# Case Study: A Nanobody at the Strand–Helix Face of a MoaD/ThiS Family Protein

The target was a MoaD/ThiS family protein from Burkholderiales, and the sequence shown may be only one domain of it. Proteins of this family are small sulfur carriers with a ubiquitin-like fold.

Target sequence: MSLPNDPDDAPTSLSFTVTVNAQARTLPAASTLADLMALIGETSTATAPATATAVNGEFVPISRRAARTLREGDQVTCFQLIVGG

The binder was a nanobody, a single antibody domain that reaches its target through three loops (CDR1, CDR2 and CDR3) and, here, part of its framework.

Starting binder sequence: QVQLQESGGGLVQAGGSLRLSCAASGSDSSHDRRTWYRQAPGKQREWVATMYSYGFTVYASSVEGRFTLSRDNAKNTVYLQMNSLKPEDTAVYYCNLYRDYAYYWGQGTQVTVSS

Predicted starting complex, target first:
């Protein structure tokens, strides 16, 4: 606990920041893409038009969201799938 | 299967305090992560605060310094102490329990802050 006063080890190490459609969102450590989707209210199901997600430009399907751990600086893009056809 | 019950919501004057409870039944909470969210009328749900299974807490900037999480392990209950309440804190507050890739939600408890 008594680390040196180094700004690189500041209190933000217990949380991290991602962007969702260019808006910053702070998440607690170990959050996944599924956690992020729950936060923003986009808990798509197979029976409703799904929201598509990409992390750092790479598509992440719904089945992989719970396993996709996010890290500081990840860029998440959310799109409504029905619009893009 | 986990059941969550939020309680402690109500009407409070600005500047006042309120304590919310999130009690979990049928679950050993030593591995559980507890998160409070809130949703005001006509707005998107917003992250408020998270307590890790080992007691670490992280707060959204809008509530940091005013809200405090605590835990009673014997009662399997997480508390959100809300101080210096403002009208913009008015919302339905939801407790979420995350365990082993599954989310469990309570029904929500209404907090109304009036001047």
């Amino acid at each position: 606990m008594s680390l040196p006063n180094d700004p690189d080890d500041a209190p933000t190490s217990l949380s991290f920041t991602v962007t969702v459609n260019a808006q910053a969102r702070t998440l607690p450590a170990a959050s996944t893409l599924a956690d992020l989707m729950a936060l923003i209210g986009e808990t798509s199901t197979a029976t409703a038009p799904a929201t598509a997600t990409a992390v750092n430009g790479e598509f992440v399907p719904i089945s992989r969201r719970a396993a996709r751990t996010l890290r500081e600086g990840d860029q998440v893009t959310c799109f409504q799938l029905i619009v893009g056809g | 299967q986990v059941q969550l019950q939020e309680s402690g919501g109500g009407l409070v004057q600005a500047g006042g305090s309120l304590r919310l409870s999130c009690a979990a039944s049928g679950s050993d909470s030593s591995h559980d992560r507890r998160t409070w969210y809130r949703q005001a009328p006509g707005k998107q749900r917003e992250w408020v605060a998270t307590m890790y299974s080992y007691g670490f807490t992280v707060y959204a900037s809008s509530v940091e310094g005013r809200f405090t999480l605590s835990r009673d392990n014997a009662k399997n209950t997480v508390y959100l102490q809300m101080n210096s309440l403002k009208p913009e804190d008015t919302a339905v507050y939801y407790c979420n329990l995350y365990r082993d890739y599954a989310y469990y939600w309570g029904q929500g408890t209404q907090v109304t802050v009036s001047s």

Residues are numbered sequentially along each chain, not by an antibody scheme.

The site joined two kinds of surface. One was a largely nonpolar strand region of the target around Leu14, Ser15, Thr26 and Pro28, with Ala29 beside it. The other was helical, with Ala34, Asp35, Ala38 and Leu39, and Ala66 nearby. In the starting model, the binder's Arg33 formed a salt bridge with the target's Asp35, and its Tyr103 lay against Ala34, Asp35 and Ala38 while hydrogen-bonding in the same area. The binder's Trp47, Thr50, Tyr52 and Val58 covered the strand side, Tyr37 met Leu39, and Tyr101 met Ala66.

All structures and outcomes here are computed: each result is a predicted change in binding, not a measured one.

## 1. V58P and Y98L

This variant combined V58P in CDR2 with Y98L in CDR3. After both mutations, the binder was predicted to hold on to the target more tightly than the starting design did. Val58 had rested against the target's Leu14 and Ser15; Pro58 kept the Leu14 contact. Tyr98 had made no steady contact, whereas Leu98 lightly touched Asp35. The binder's Gln44 also gained contact with the target's Arg25. A compact, nonpolar proline plausibly suits the surface near Leu14, but the two mutations were not separated. Both were carried forward into the current lead.

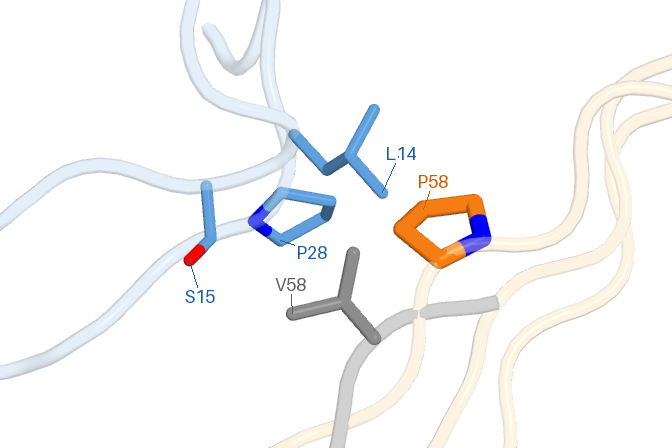
Close-up of V58P near the target's Leu14, Ser15 and Pro28, with the old side chain in gray, the new one in orange and the target's residues in blue. Only one of the repeated predictions is pictured each time, with dashes for its possible hydrogen bonds; some don't hold up in repeat predictions, and the text doesn't count them.

## 2. Y52D

This variant carried a single CDR2 mutation, Y52D. From what the model says, Y52D likely enhanced binding relative to the current lead. Tyr52 had lain against the target's Pro28, and its side chain had hydrogen-bonded to the backbone of Ala29. Asp52 made no steady contact with the target. The predicted gain therefore came despite lost contacts, and the interface does not explain it. Y52D joined the current lead.

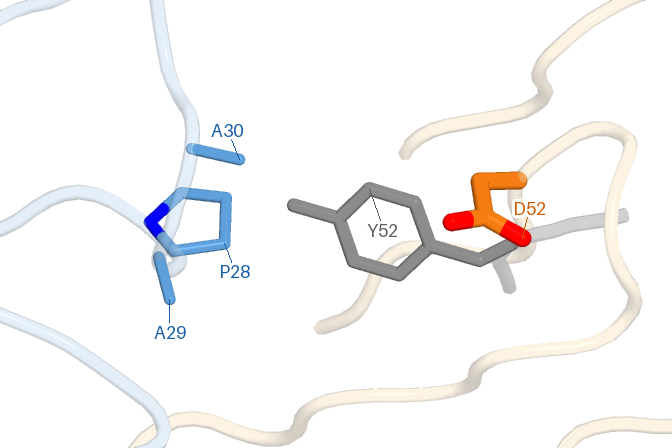
Close-up of Y52D near the target's Pro28, Ala29 and Ala30.

## 3. Y103M

The mutation here was Y103M, in CDR3. Our calculations indicated that Y103M strongly disfavored complex formation with the target. In the current lead, the side chain of Tyr103 hydrogen-bonded to both the backbone and the side chain of the target's Asp35, and it lay against Asp35 and Ala38. For Met103 the model gave no reliable placement, so its new contacts are unknown. Methionine is nonpolar and cannot replace a tyrosine hydroxyl's hydrogen bonding, which may account for the loss. The lead was unchanged.

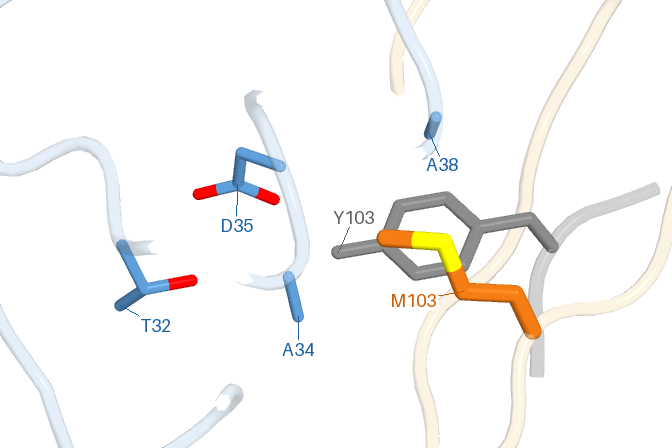
Close-up of Y103M near the target's Thr32, Ala34, Asp35 and Ala38.

## 4. Y101L and Y103F

Two CDR3 mutations were made together, Y101L and Y103F. With both in place, the binder was expected to bind the target far worse than the current lead. Tyr101 had rested against the target's Ala66, and Tyr103 had made its hydrogen bonds and surface contact at Asp35, with Ala38 alongside. Neither replacement was placed with confidence. Phenylalanine keeps the aromatic ring but lacks the hydroxyl, so lost hydrogen bonding may have contributed; the share due to Y101L cannot be told. The lead stayed as it was.

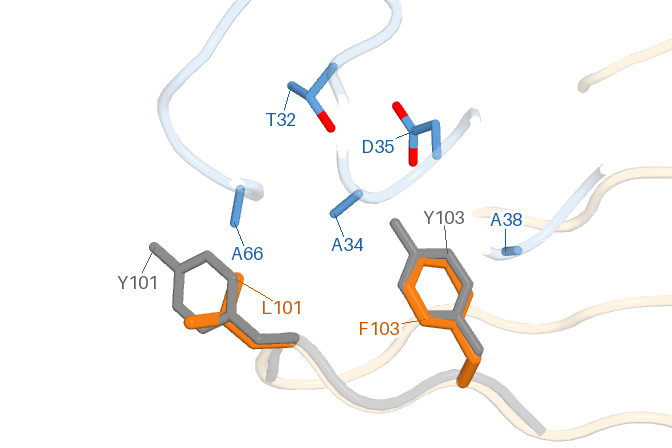
Close-up of Y103F and Y101L, laid onto the earlier design's pose, with the target's Thr32, Ala34, Asp35, Ala38 and Ala66.

## 5. Y103N

Position 103 was changed alone in this variant, by Y103N. When Y103N was modeled, the complex with the target was predicted to be strongly destabilized relative to the current lead. The mutation removed the tyrosine that bonded to Asp35 and covered part of Ala38, and the position of Asn103 could not be modeled reliably. Asparagine can hydrogen-bond, but it is smaller and has no aromatic ring. Polarity alone was probably not enough here. The lead was kept.

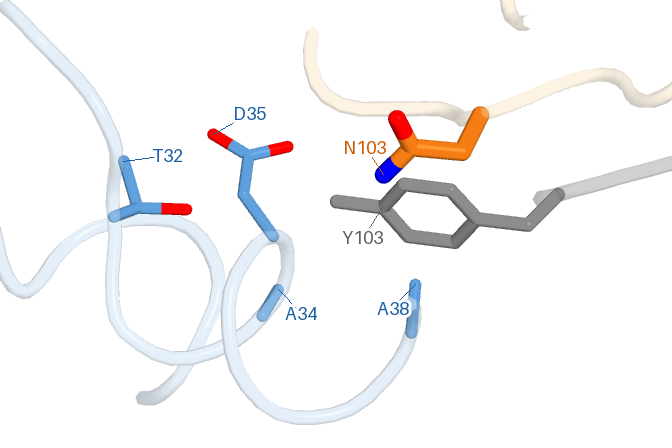
Close-up of Y103N near the target's Thr32, Ala34, Asp35 and Ala38.

## 6. R33Y and Y103K

This variant joined R33Y in CDR1 to Y103K in CDR3. Affinity annotation (R33Y with Y103K): a large predicted decline from the current lead. Both original residues had engaged the target's Asp35, Arg33 through a salt bridge and Tyr103 through hydrogen bonds. The model offered no trustworthy position for either new side chain. R33Y removed a positive charge while Y103K introduced one nearby, but the exchange evidently did not restore the predicted fit. The two effects cannot be separated, and neither mutation was retained.

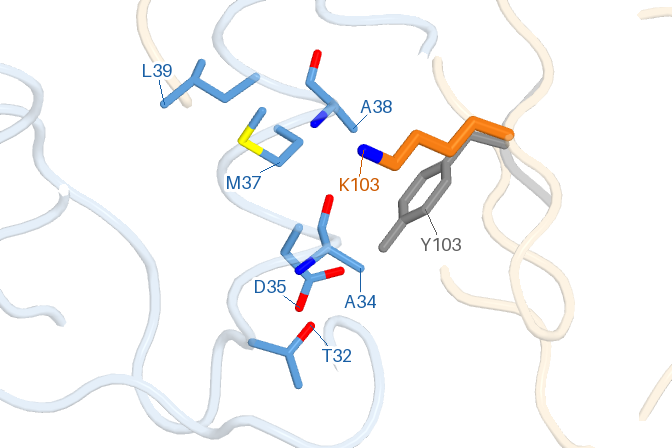
Close-up of Y103K, laid onto the earlier design's pose, with the target's Thr32, Ala34, Asp35, Met37, Ala38 and Leu39.

## 7. F56G and Y103K

Here F56G in CDR2 accompanied Y103K in CDR3. After these mutations, the binder was predicted to hold on to the target much more loosely than the current lead did. Phe56 had covered the target's Leu14, and Tyr103 had occupied the Asp35–Ala38 area. No dependable pose emerged for Gly56 or Lys103. Glycine has no side chain with which to cover Leu14, a possible part of the loss, though the pairing leaves its weight unknown. The lead did not change.

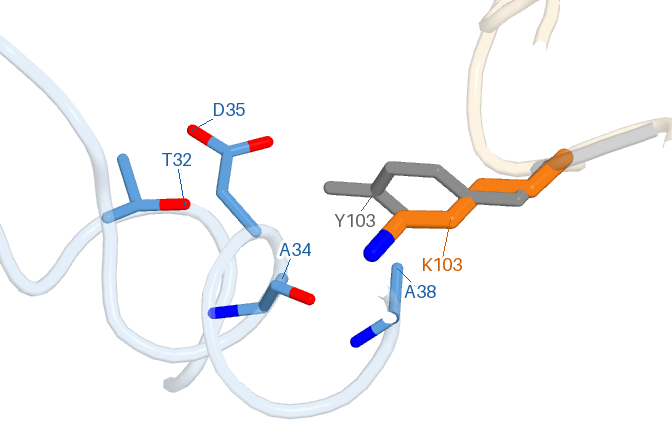
Close-up of Y103K, laid onto the earlier design's pose, with the target's Thr32, Ala34, Asp35 and Ala38.

## 8. P58R

A single CDR2 mutation, P58R, was tested on the current lead. From what the model says, P58R likely diminished binding severely. Pro58 had rested against the target's Pro28, and Arg58 still did. The difference therefore did not show in the listed contacts. One plausible reason is that arginine brought bulk and positive charge to a largely nonpolar patch. Pro58 remained in the lead.

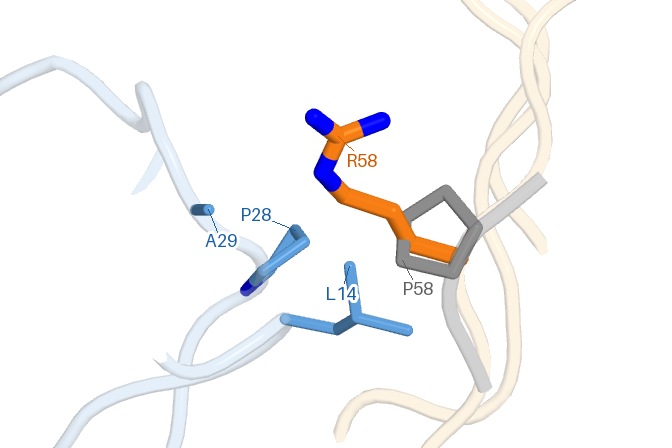
Close-up of P58R near the target's Leu14, Pro28 and Ala29.

## 9. L98I and Y101F

Two CDR3 positions changed in this variant, through L98I and Y101F. Our calculations indicated that the pair strongly disfavored complex formation with the target. Leu98 had made only slight contact with the target's Asp35, while Tyr101 had lain against Ala66. Neither Ile98 nor Phe101 was positioned confidently. Both replacements are chemically conservative, and the earlier contacts do not explain so large a predicted loss. Neither was carried forward.

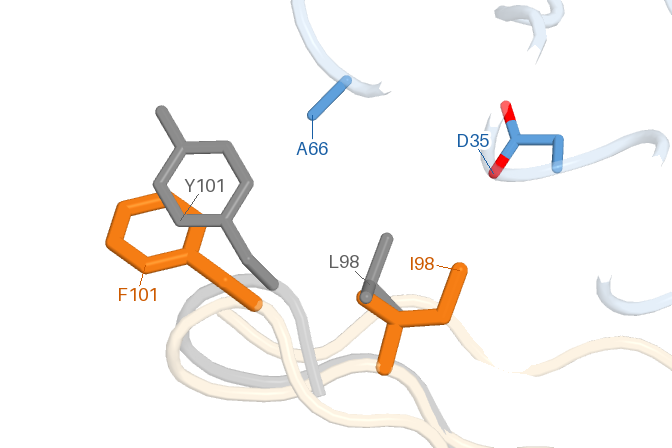
Close-up of Y101F and L98I, laid onto the earlier design's pose, with the target's Asp35 and Ala66.

## 10. D32S and Y101D

This variant paired D32S in CDR1 with Y101D in CDR3. With both mutations, the binder was predicted to bind the target better than the current lead. Residue 32 made no steady contact with the target either before or after the change. Tyr101 had rested against the target's Ala66, whereas Asp101 only grazed it. The contacts thus do not account for the gain, nor do they show which mutation mattered. Both D32S and Y101D entered the current lead.

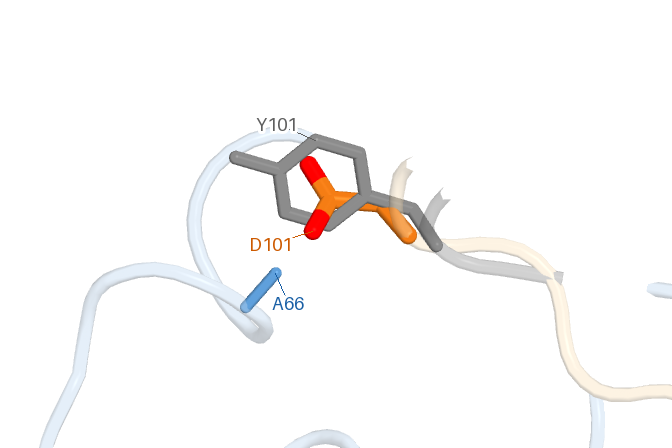
Close-up of Y101D beside the target's Ala66.

## 11. Y103K and D101V

The next variant combined D101V and Y103K, both in CDR3. When the pair was modeled, the complex was predicted to be strongly destabilized relative to the current lead. Asp101 had only brushed the target's Ala66. Tyr103 had lain against Ala34, Asp35 and Ala38 and hydrogen-bonded to the backbone and side chain of Asp35. Val101 and Lys103 lacked a credible placement. Lysine could in principle attract Asp35, but it has no aromatic ring to cover the neighboring alanines. The lead was unaltered.

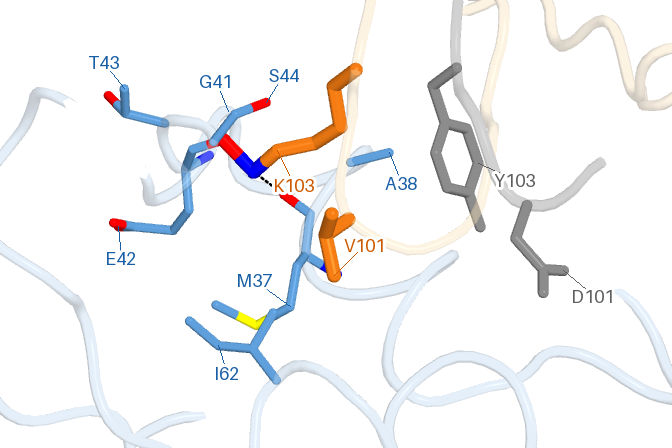
Close-up of Y103K and D101V with the target's Met37, Ala38, Gly41, Glu42, Thr43, Ser44 and Ile62.

## 12. L98Q and Y103F

CDR3 was altered at two places, by L98Q and Y103F. Affinity annotation (L98Q with Y103F): a large predicted decline from the current lead. Leu98 had touched the target's Asp35 only lightly, while Tyr103 had bonded to that residue and covered Ala34 and Ala38. The modeled positions of Gln98 and Phe103 were both unreliable. The missing hydroxyl of phenylalanine again offers a possible reason, although L98Q may have contributed. Neither mutation was kept.

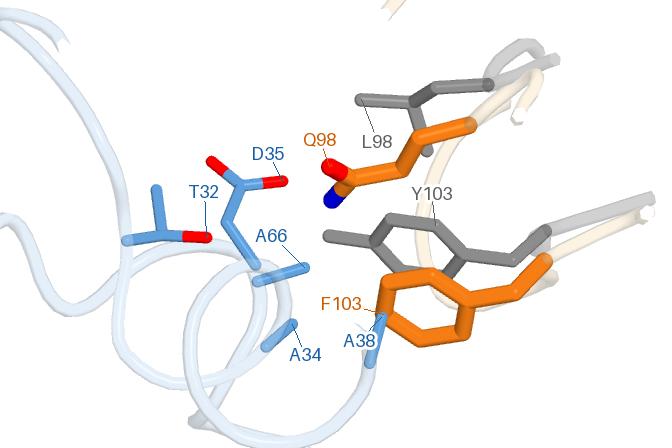
Close-up of Y103F and L98Q with the target's Thr32, Ala34, Asp35, Ala38 and Ala66.

## 13. T50M

This variant held one CDR2 mutation, T50M. After T50M, the binder was predicted to hold on to the target far more loosely than the current lead did. Thr50 had made slight contact with the target's Pro28; Met50 lay against it more fully. Tyr103 also gained a hydrogen bond to the backbone of Ala34. These added contacts do not explain the predicted loss, though methionine's greater size may have fitted poorly. Thr50 stayed in the lead.

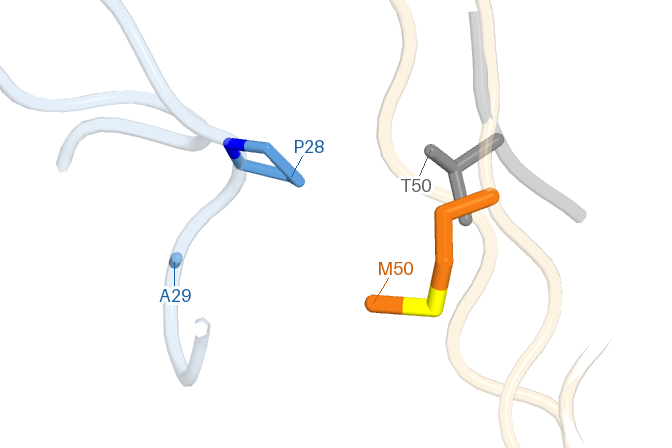
Close-up of T50M near the target's Pro28 and Ala29.

## 14. P58L and Y103R

P58L in CDR2 was combined with Y103R in CDR3. From what the model says, the pair likely diminished binding severely relative to the current lead. Pro58 had covered the target's Leu14 and Pro28, and Tyr103 had held its place over Ala34, Asp35 and Ala38. Neither Leu58 nor Arg103 received a confident pose. Arginine's positive charge could complement Asp35, but it lacks tyrosine's aromatic ring, a possible source of the loss. The effect of P58L remains unresolved, and the lead stood.

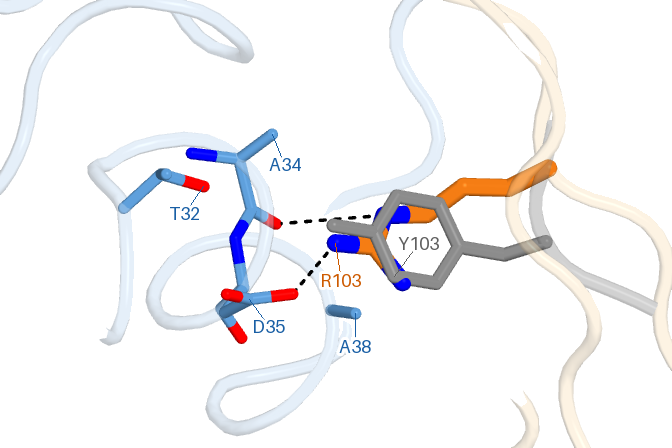
Close-up of Y103R near the target's Thr32, Ala34, Asp35 and Ala38.

## 15. R33I and Y103R

This variant brought together R33I in CDR1 and Y103R in CDR3. Our calculations indicated that the pair strongly disfavored complex formation with the target. Arg33 had formed a salt bridge with the target's Asp35, where Tyr103 also hydrogen-bonded. The model could not place Ile33 or Arg103 dependably. Isoleucine is uncharged and cannot form that salt bridge, which may have added to the loss. The mutations were not separated, and neither was adopted.

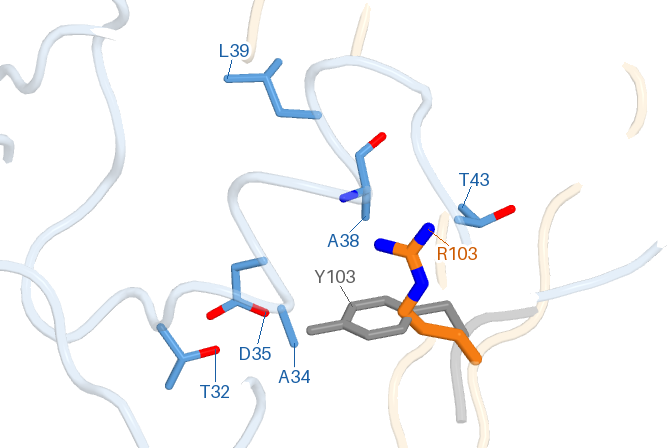
Close-up of Y103R, laid onto the earlier design's pose, with the target's Thr32, Ala34, Asp35, Ala38, Leu39 and Thr43.

## 16. P58Q and L98P

This variant joined P58Q in CDR2 to L98P in CDR3. With both changes made, the binder was expected to bind the target worse than the current lead. Pro58 had covered Leu14 and Pro28. Gln58 lay against Pro28 and Ala29, and its side chain hydrogen-bonded to the backbone of Ala29, but the Leu14 contact was gone. Leu98's light touch on Asp35 also disappeared with Pro98. Losing nonpolar cover at Leu14 may have outweighed the new hydrogen bond. Neither mutation was carried forward.

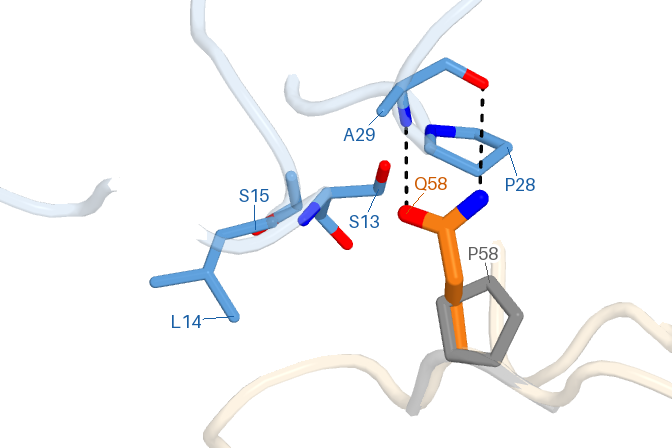
Close-up of P58Q near the target's Ser13, Leu14, Ser15, Pro28 and Ala29.

## The Final Design

The best design overall was the lead formed at variant 10. It differed from the start by D32S, Y52D, V58P, Y98L and Y101D, and its predicted binding was far better than the starting design's. Confidence in the modeled interface was moderate.

Final binder sequence: QVQLQESGGGLVQAGGSLRLSCAASGSDSSHSRRTWYRQAPGKQREWVATMDSYGFTPYASSVEGRFTLSRDNAKNTVYLQMNSLKPEDTAVYYCNLLRDDAYYWGQGTQVTVSS

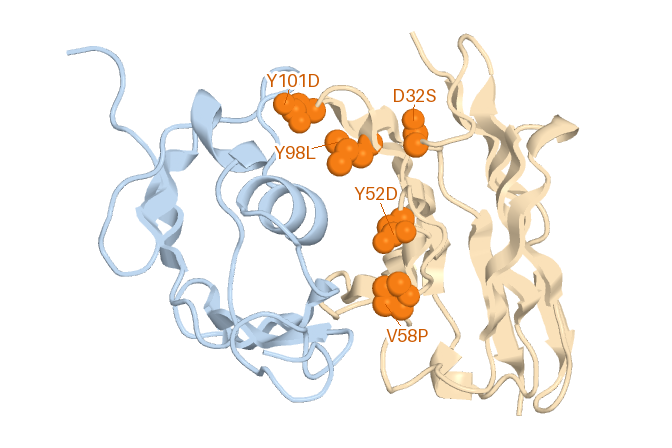
The whole final complex, with the target in pale blue, the binder in pale orange and the side chains that differ from the start shown as orange spheres.

## What This Target Wants from a Binder

The predictions most clearly favor tyrosine at binder position 103. It combined an aromatic surface over the target's Ala34, Asp35 and Ala38 with hydrogen bonds to Asp35. Methionine and asparagine, each tested alone, were predicted to be far worse. Phenylalanine, lysine and arginine also accompanied large losses, but always with another mutation. Arg33 merits keeping for its salt bridge with Asp35, although its replacements were never tested alone.

On the strand side, a compact, nonpolar residue at position 58 suits Leu14 and Pro28. Proline is the favored choice, and arginine is best avoided; leucine and glutamine fared poorly only in combinations. Threonine is favored over methionine at position 50, even though methionine made more contact. Phe56 covered Leu14 in an earlier lead, but its own importance was not isolated.

Aspartate is favored over tyrosine at position 52, for reasons the contacts do not reveal. Aspartate at 101 and leucine at 98 belong to the best design, yet their separate contributions are unknown, as is that of serine at 32.

The framework completed the modeled interface. Trp47 covered Ser15, Thr26, Leu27 and Pro28; Tyr37 and Arg45 met Leu39; and Trp105 met Ala38. Gln44 hydrogen-bonded to Gln23 and lay against Arg25. Arg45 also hydrogen-bonded through its backbone to Arg25 and through its side chain to the backbone of Ala38. These positions were not varied, so keeping them is a cautious inference from the model. Overall, the predictions favor an aromatic, hydrogen-bonding anchor at Asp35 and compact nonpolar cover at Leu14 and Pro28, and they caution against judging a mutation by its contacts alone.